# Side-chain substitutions in a nanobody against an anti-sigma factor antagonist

A helical phenylalanine marks one edge of the site studied here, a largely hydrophobic face of an anti-sigma factor antagonist from Alphaproteobacteria. The binder was a nanobody, and both chains were numbered sequentially. All structures were modeled, so every binding effect is a prediction rather than a measurement.

Target sequence: MSGTISVERSDKETVINIKGRFNFEMHSQFRTAYQEDTSKGQKGRKFVIDLSGTEYIDSSALGMLLLLREEAGTNESDIEIINAKPEIRKILETANFQRLFKIS

Starting nanobody: QVQLQESGGGLVQAGGSLRLSCATSTHLSNIHMVAWFRQAPGKEREFVAVLLIDHGFTDYANSVKNRFTISRDNAKNTVYLQMNSLKPEDTAVYYCAALVQLGASVTRLGFLNWGQGTQVTVSS

Folding the sequences together gives this model.
């Protein structure tokens, strides 16, 4: 089953909460969650991907995170991934995401 | 390691069409995702389109939706970007990038593999 995405925006931060399954079905929702925040060349905006409610992640989700990084990185935006459950954190680390994202 | 080569760029008048190719050095079944990005002089690189190989799912930047179509030819290990109704604002170097399937050997997971880019110039 697909999951749900919710977004909390502040002046300098976009928090994207992902619950349930983070897979290809979430692609349009995930892009919609951040695309306005990256499209104007705004500098210094922080993106936080909160995986506390995430039960499943796959290669499509990893690809979505890499796309966000490419779209946000040219604006000097920071991206942090937080609260991943142990099995999901292992997947991220196997993919070497700790070299690309702050993971806490 | 996967190598990507873009081709098909060139000069075209506004309203015209071009088809870009992204040839991969491996069978597409070893690739999870191919995306197109573009970068105009003096501007930031921007997302254009993505294809998730296993599912066939596609998505597009709002600025190109309904004008650009991403597709593939498995026999040629090639992903295409068909660009119709081109505008001067589409002028850029276009890059393809690929994410190898999770578990594929020797390719650095967690990084997109990039091509060298192809120039598209749309005159008014």
């Amino acid at each position: 089953m697909s999951g749900t995405i919710s977004v909390e925006r502040s002046d300098k931060e976009t928090v994207i909460n992902i619950k349930g399954r983070f897979n290809f079905e979430m692609h349009s929702q995930f892009r919609t969650a951040y695309q306005e925040d990256t499209s104007k060349g705004q500098k210094g905006r922080k993106f936080v991907i909160d995986l506390s409610g995430t039960e499943y992640i796959d290669s499509s989700a990893l690809g979505m995170l890499l796309l966000l990084r490419e779209e946000a990185g040219t604006n000097e935006s920071d991206i942090e991934i937080i609260n991943a459950k142990p099995e999901i954190r292992k997947i991220l680390e196997t993919a070497n995401f700790q070299r690309l994202f702050k993971i806490s | 390691q996967v190598q990507l080569q873009e081709s098909g760029g060139g000069l075209v008048q506004a309203g015209g069409s071009l088809r870009l190719s992204c040839a991969t050095s491996t069978h597409l079944s070893n690739i999870h995702m191919v995306a197109w990005f573009r970068q105009a002089p003096g501007k930031e690189r921007e997302f254009v389109a993505v294809l998730l190989i296993d599912h066939g799912f596609t998505d597009y930047a709002n600025s190109v939706k309904n004008r650009f179509t991403i597709s593939r030819d498995n026999a040629k290990n090639t992903v295409y970007l068909q660009m119709n109704s081109l505008k001067p604002e589409d002028t850029a170097v276009y890059y393809c990038a690929a994410l190898v399937q999770l578990g594929a050997s020797v390719t650095r997971l967690g990084f997109l593999n990039w091509g060298q880019g192809t120039q598209v110039t749309v005159s008014s």

Each variant was built on the current lead, initially this starting nanobody, and compared with it.

## L52W and A104F

In CDR2, L52 rested against target F24, while A104 in CDR3 had no stable contact. Following L52W and A104F, predicted binding was enhanced, and the variant became the current lead. W52 kept target F24 and also reached S60, G63, M64 and L67, whereas F104 stayed unengaged. The broad indole probably covered more hydrophobic surface, although neither substitution was tested alone.

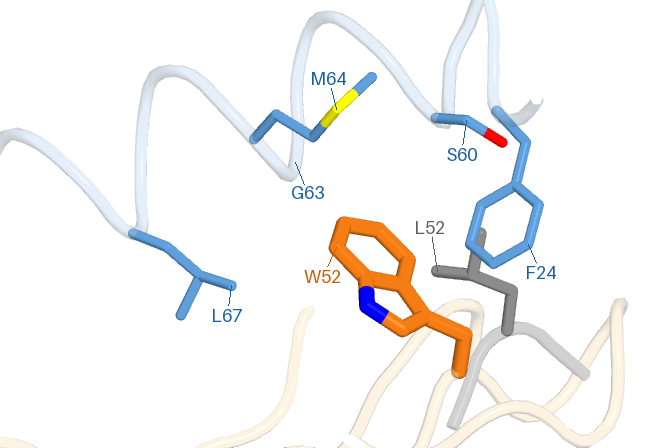
L52W beside target F24, S60, G63, M64 and L67, with the old side chain gray, the new one orange and target residues blue. The close-ups each come from a single predicted structure, whose polar contacts are dashed; the text follows the consensus of the predictions, so the two can differ.

## G110K and L112E

In CDR3, G110 grazed target L66, A95, F97 and L100, and L112 lay against L66 and E70. With G110K and L112E, modeled binding came out about equal to the current lead, which was retained. The pose shifted, and neither charged residue found a lasting partner. Binder F47 gained target L67, perhaps offsetting the losses.

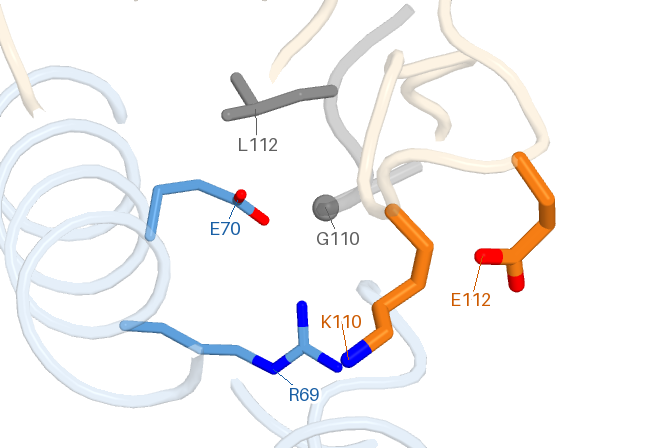
G110K and L112E near target R69 and E70, with the old binder laid onto the new pose.

## W52F and H55G

W52 spanned the target from F24 to L67, and its CDR2 neighbor H55 also touched F24. The W52F/H55G variant was a weaker predicted binder than the current lead. F52 reached only target H27 and M64, and G55 made no steady contact. Both smaller residues had left target F24, suggesting that coverage there mattered.

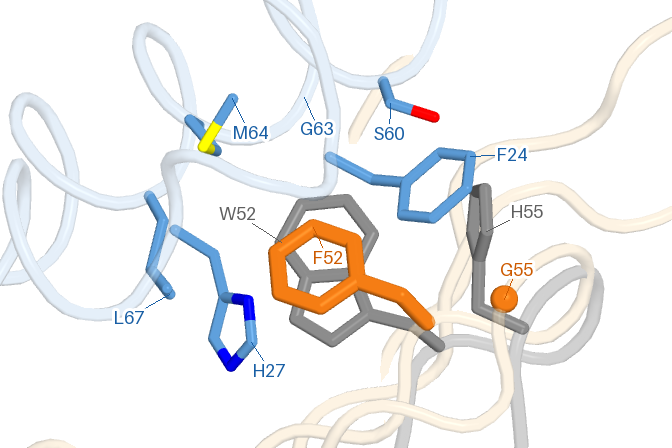
W52F and H55G with target F24, H27, S60, G63, M64 and L67.

## M33L and D59N

M33 in CDR1 lay over target G63 and L67, and D59 in CDR2 formed a salt bridge with target R31. In computed binding, the M33L/D59N variant underperformed the current lead. L33 kept the same partners, while neutral N59 still touched R31 but could not pair charges with it, a plausible source of the decline.

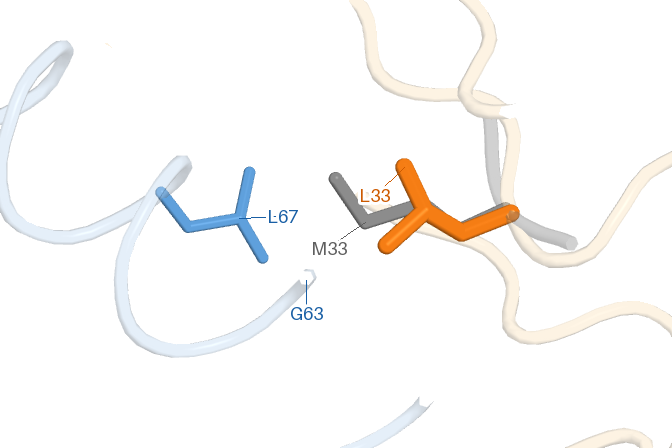
M33L beside target G63 and L67.

## W52Q and H55V

The same CDR2 pair, W52 and H55, shared target F24. When W52Q and H55V were evaluated, the nanobody was predicted to bind far more weakly than the current lead. No reliable pose emerged, so contacts could not be assigned. A polar amide and a short branched chain presumably replaced the rings poorly on this nonpolar patch.

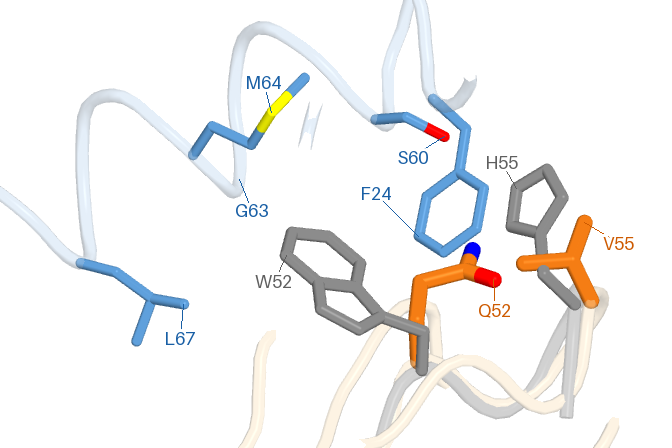
W52Q and H55V laid onto the earlier pose, with target F24, S60, G63, M64 and L67.

## M33F and L109V

M33 covered target G63 and L67, while L109 in CDR3 brushed A95 and N96. Per the model, M33F with L109V probably enhanced recognition of the target greatly, and this variant became the current lead. F33 retained the same partners, and V109 lightly touched target L62 and L66. Binder F37 gained target E71 and binder L99 gained G63, although binder H32 lost S60. Glycine leaves room on a helix that a flat ring may fill well, but the credit could not be divided between the substitutions.

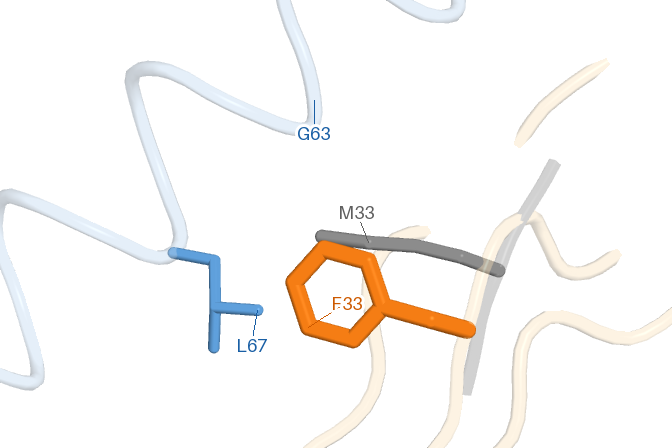
M33F against target G63 and L67.

## Q101K and G110P

In CDR3, Q101 had no stable partner, and G110 only skimmed target L66. Following Q101K and G110P, predicted binding improved, and both were carried forward in the current lead. K101 remained free, but P110 settled against target L66, N96, F97 and L100. Binder F104 now engaged target L62, L66 and A95. Proline may have both supplied nonpolar surface and stiffened the loop in a useful shape.

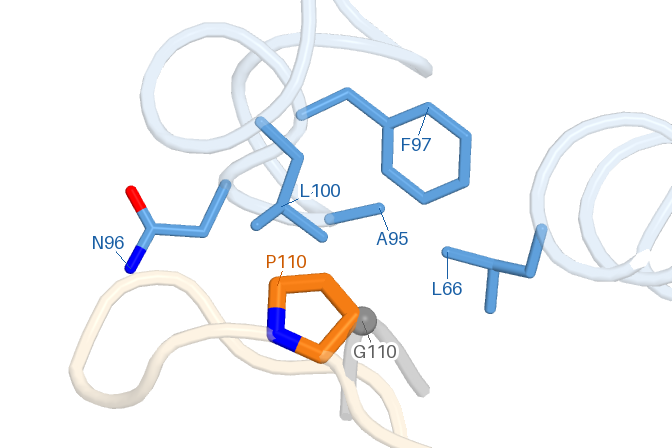
G110P among target L66, A95, N96, F97 and L100.

## H32E and F57Y

H32 in CDR1 hydrogen-bonded to target S59, and F57 in CDR2 touched target F24 and H27. With H32E and F57Y, modeled binding came out level with the current lead, which stayed in place. E32 bonded to target S60 instead, and Y57 kept F24. Binder F104 lost target L62 and L66, but binder L102 and F111 gained L62 and L100, respectively, so the changes may have balanced.

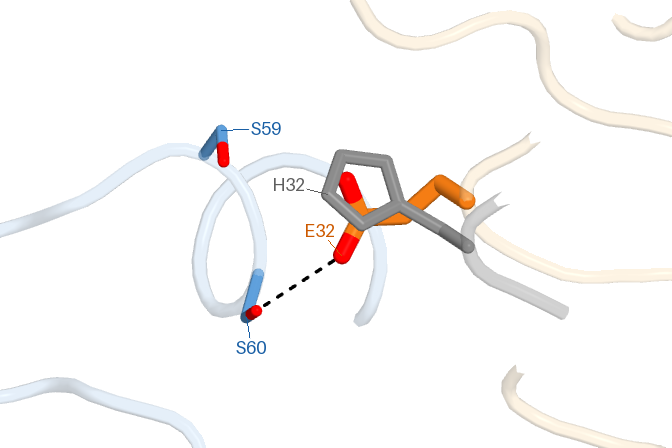
H32E near target S59 and S60.

## S105G and V106T

In CDR3, S105 grazed target T94, A95 and N96, while V106 rested on T94 and hydrogen-bonded through its backbone to T94 and N96. The S105G/V106T variant was a weaker computed binder than the current lead. Neither new residue held the target. Added flexibility or polarity may have unseated this stretch of the loop.

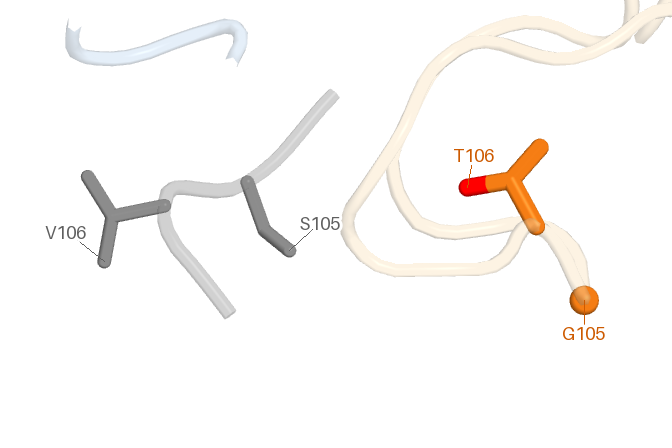
S105G and V106T, with the old binder laid onto the new pose and no target residue close enough to draw.

## F57Y and S105G

F57 sat against target F24 and H27, and S105 lay lightly along T94 to N96. The F57Y/S105G variant's predicted binding fell short of the current lead. Y57 preserved both contacts, but G105 disengaged and binder F104 lost target L62. Since F57Y had been tolerated alongside H32E, the glycine was the likelier cause.

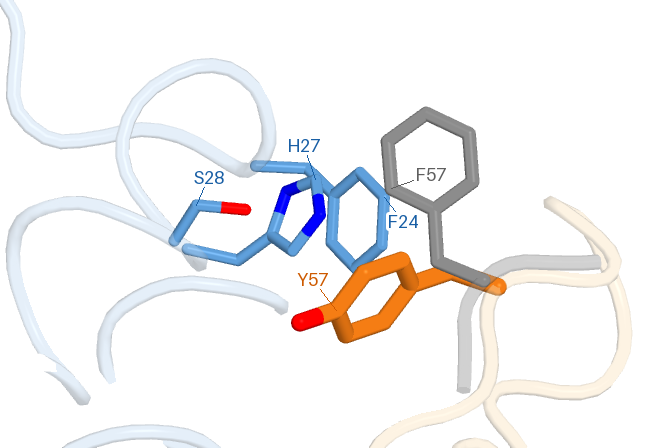
F57Y with target F24, H27 and S28.

## R108N and P110D

The backbone of R108 in CDR3 hydrogen-bonded to target N96, and P110 occupied the patch formed by L66, N96, F97 and L100. On evaluation of R108N and P110D, the nanobody was expected to bind more weakly than the current lead. N108 merely brushed target N96, and D110 had no steady partner. A carboxylate is costly to bury and probably suited this patch poorly.

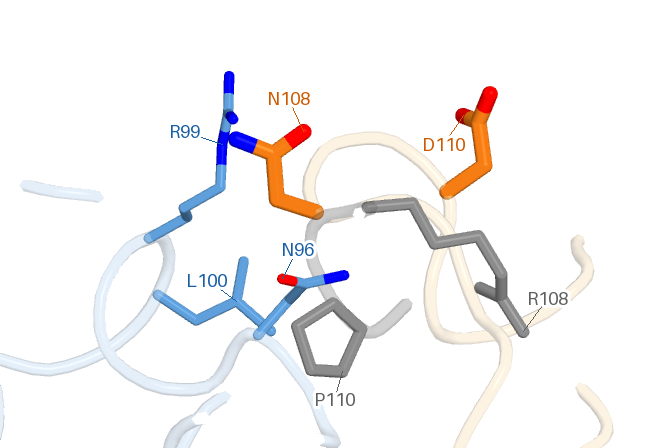
R108N and P110D near target N96, R99 and L100, with the old binder laid onto the new pose.

## D59S and P110L

D59 paired with target R31, while P110 nestled beside target F97 and L100. Per the model, D59S with P110L probably impaired recognition. S59 kept a hydrogen bond to R31 without the salt bridge. L110 touched only target L62, and binder F104 lost L62, L66 and A95. Either the missing charge or a rearranged loop could have been responsible.

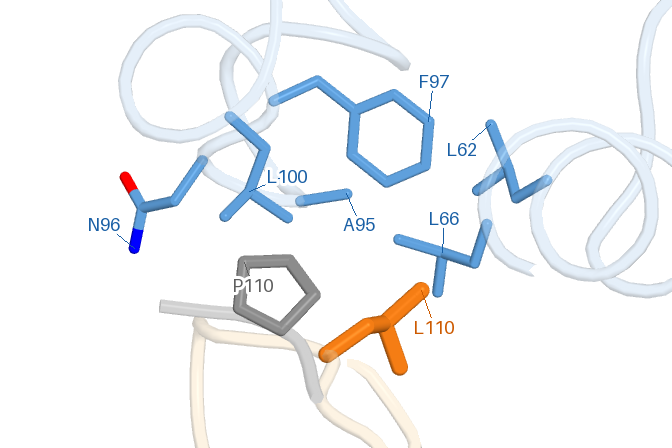
P110L with target L62, L66, A95, N96, F97 and L100.

## F104I and L112R

F104 contacted target S59, L62, L66, A95 and F97, whereas L112 only grazed L66 and E70. Following F104I and L112R, predicted binding was sharply reduced. I104 just reached target A95, R112 found no stable partner, and the backbone bonds from binder V106 and R108 disappeared. The phenyl ring may have been anchoring the surrounding loop.

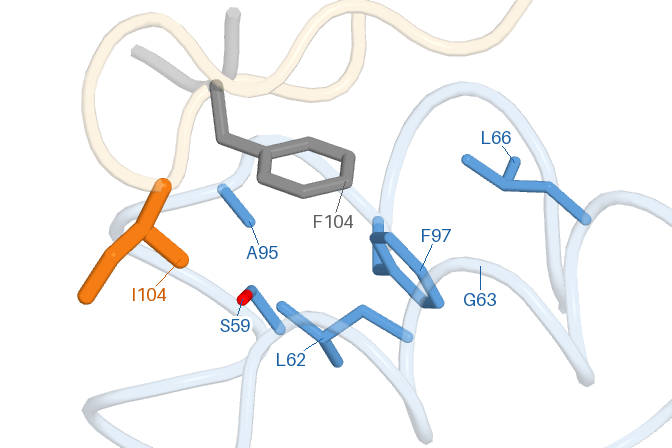
F104I with target S59, L62, G63, L66, A95 and F97.

## S105L and R108I

S105 skimmed target T94 to N96, and R108 bonded to N96 through its backbone. With S105L and R108I, computed binding came out weaker than for the current lead. I108 kept that bond, which needs no particular side chain, but L105 made no steady contact and binder F104 lost target L62 and L66. The hydrophobic replacements may have disturbed the loop's seating.

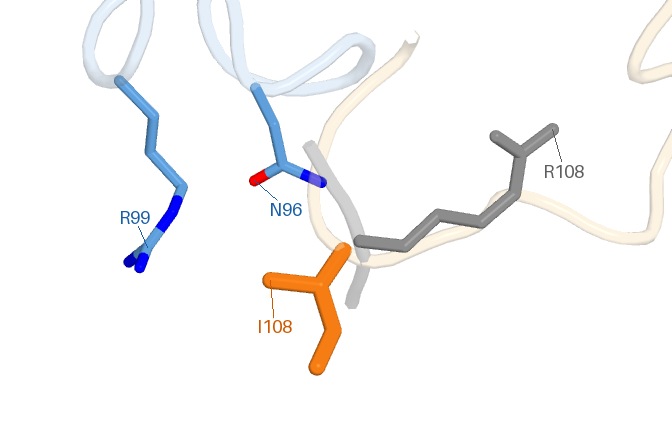
R108I near target N96 and R99.

## W52T and F104M

W52 covered target F24, S60 and M64, and F104 covered the patch around L62 and F97. The W52T/F104M variant was a far weaker predicted binder than the current lead. The model could not place it reliably, probably because aromatic anchors had been removed from CDR2 and CDR3 together.

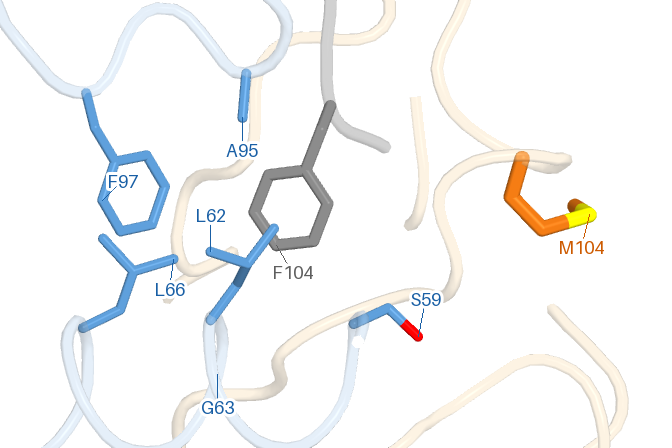
F104M laid onto the earlier pose, with target S59, L62, G63, L66, A95 and F97.

## F104L and V106L

F104 lay among target L62, L66 and F97, and V106 held T94 and N96. In modeled binding, the F104L/V106L variant underperformed the current lead. Neither leucine made lasting contact, suggesting that shape mattered here as well as hydrophobicity.

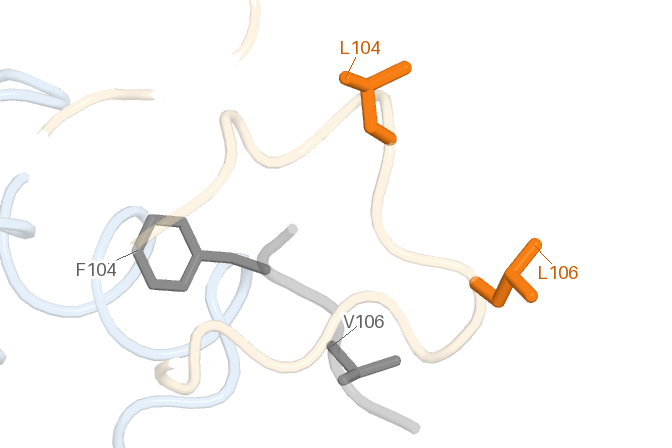
F104L and V106L, with the old binder laid onto the new pose and no target residue within drawing range.

## F104Y and P110S

F104 and P110 both touched target L66 and F97. When F104Y and P110S were evaluated, the nanobody was predicted to bind more weakly than the current lead. The pose shifted, both residues disengaged, and binder V106 and R108 lost their backbone bonds. The new hydroxyls may have been hard to accommodate on this nonpolar surface.

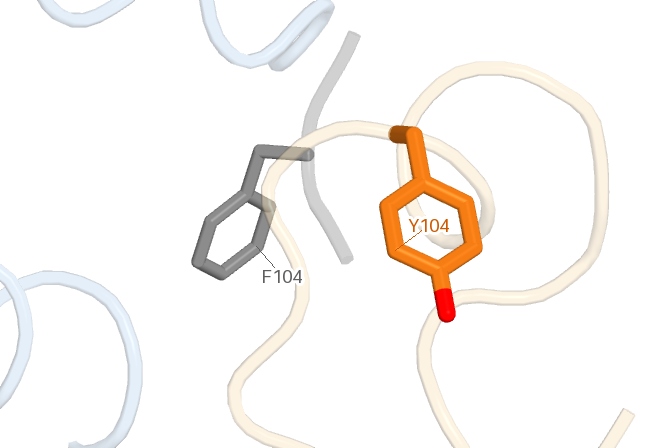
F104Y, with the old binder laid onto the new pose and no target residue near enough to show.

## A35S and V106H

A35 in CDR1 grazed target L67, and V106 was hydrogen-bonded to target T94 and N96. Per the model, A35S with V106H probably impaired recognition severely. S35 still grazed L67, but H106 lost its hold, and binder F104 left target L62 and L66. The bulkier, polar histidine seemed the likelier cause, though it was not tested alone.

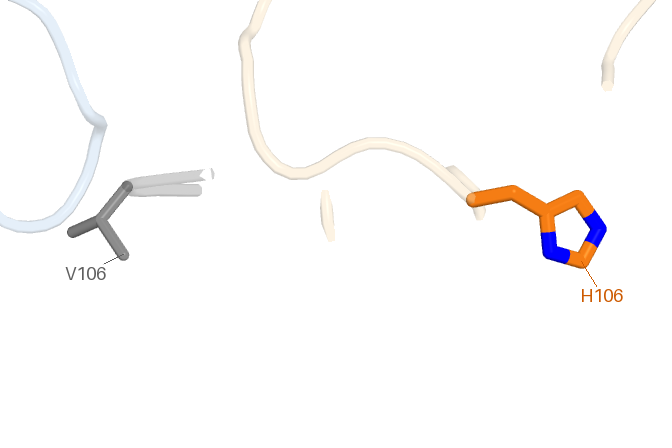
V106H, with the old binder laid onto the new pose and no target residue close enough to draw.

## F57Y and P110L

F57 touched target F24 and H27, and P110 touched L66, N96, F97 and L100. Following F57Y and P110L, predicted binding was reduced. Y57 kept its partners, and L110 reached target L62, L66 and F97. Binder F104 again lost L62, L66 and A95, as in the earlier P110L variant, suggesting that leucine competed for its space or shaped the loop differently.

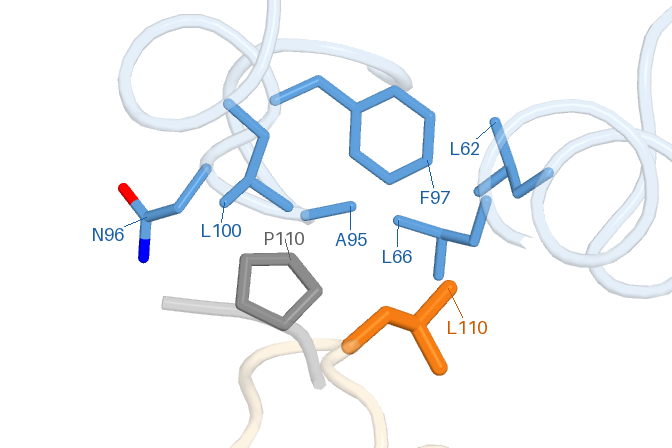
P110L beside target L62, L66, A95, N96, F97 and L100.

## What the target wants from a binder

The best design carried M33F, L52W, Q101K, A104F, L109V and G110P. Its interface was modeled with confidence, and its predicted binding far exceeded that of the starting nanobody.

Final sequence: QVQLQESGGGLVQAGGSLRLSCATSTHLSNIHFVAWFRQAPGKEREFVAVLWIDHGFTDYANSVKNRFTISRDNAKNTVYLQMNSLKPEDTAVYYCAALVKLGFSVTRVPFLNWGQGTQVTVSS

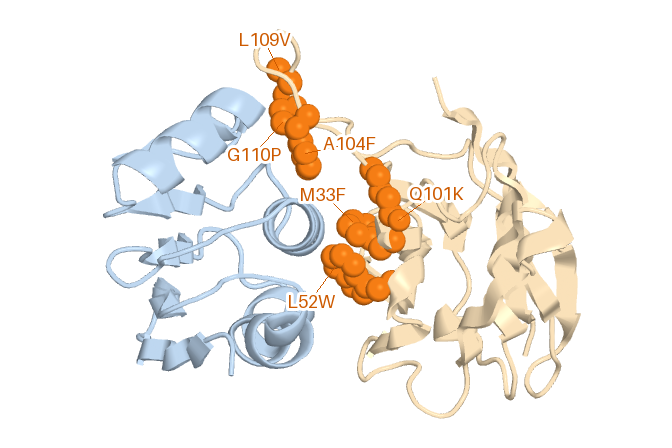
The final complex, with the target pale blue, the binder pale orange and side chains that differ from the start as orange spheres.

The predictions favored aromatic coverage of the target's helices: binder W52 over F24, S60 and M64, flanked by H55 and F57, and binder F33 over G63 and L67. In CDR3, they favored phenylalanine at 104 and proline at 110 against the target's L66 and F97 patch. Between these, a small serine at 105 and a compact valine at 106 accompanied backbone bonds to target T94 and N96. At the rim, an acidic residue at binder position 59 was preferred opposite target R31.

The predictions disfavored variants that shrank W52, neutralized D59 or replaced F104, S105, V106 or P110 once CDR3 was seated, even with other hydrophobic residues. Because substitutions were always made in pairs, these single-position preferences remained inferences.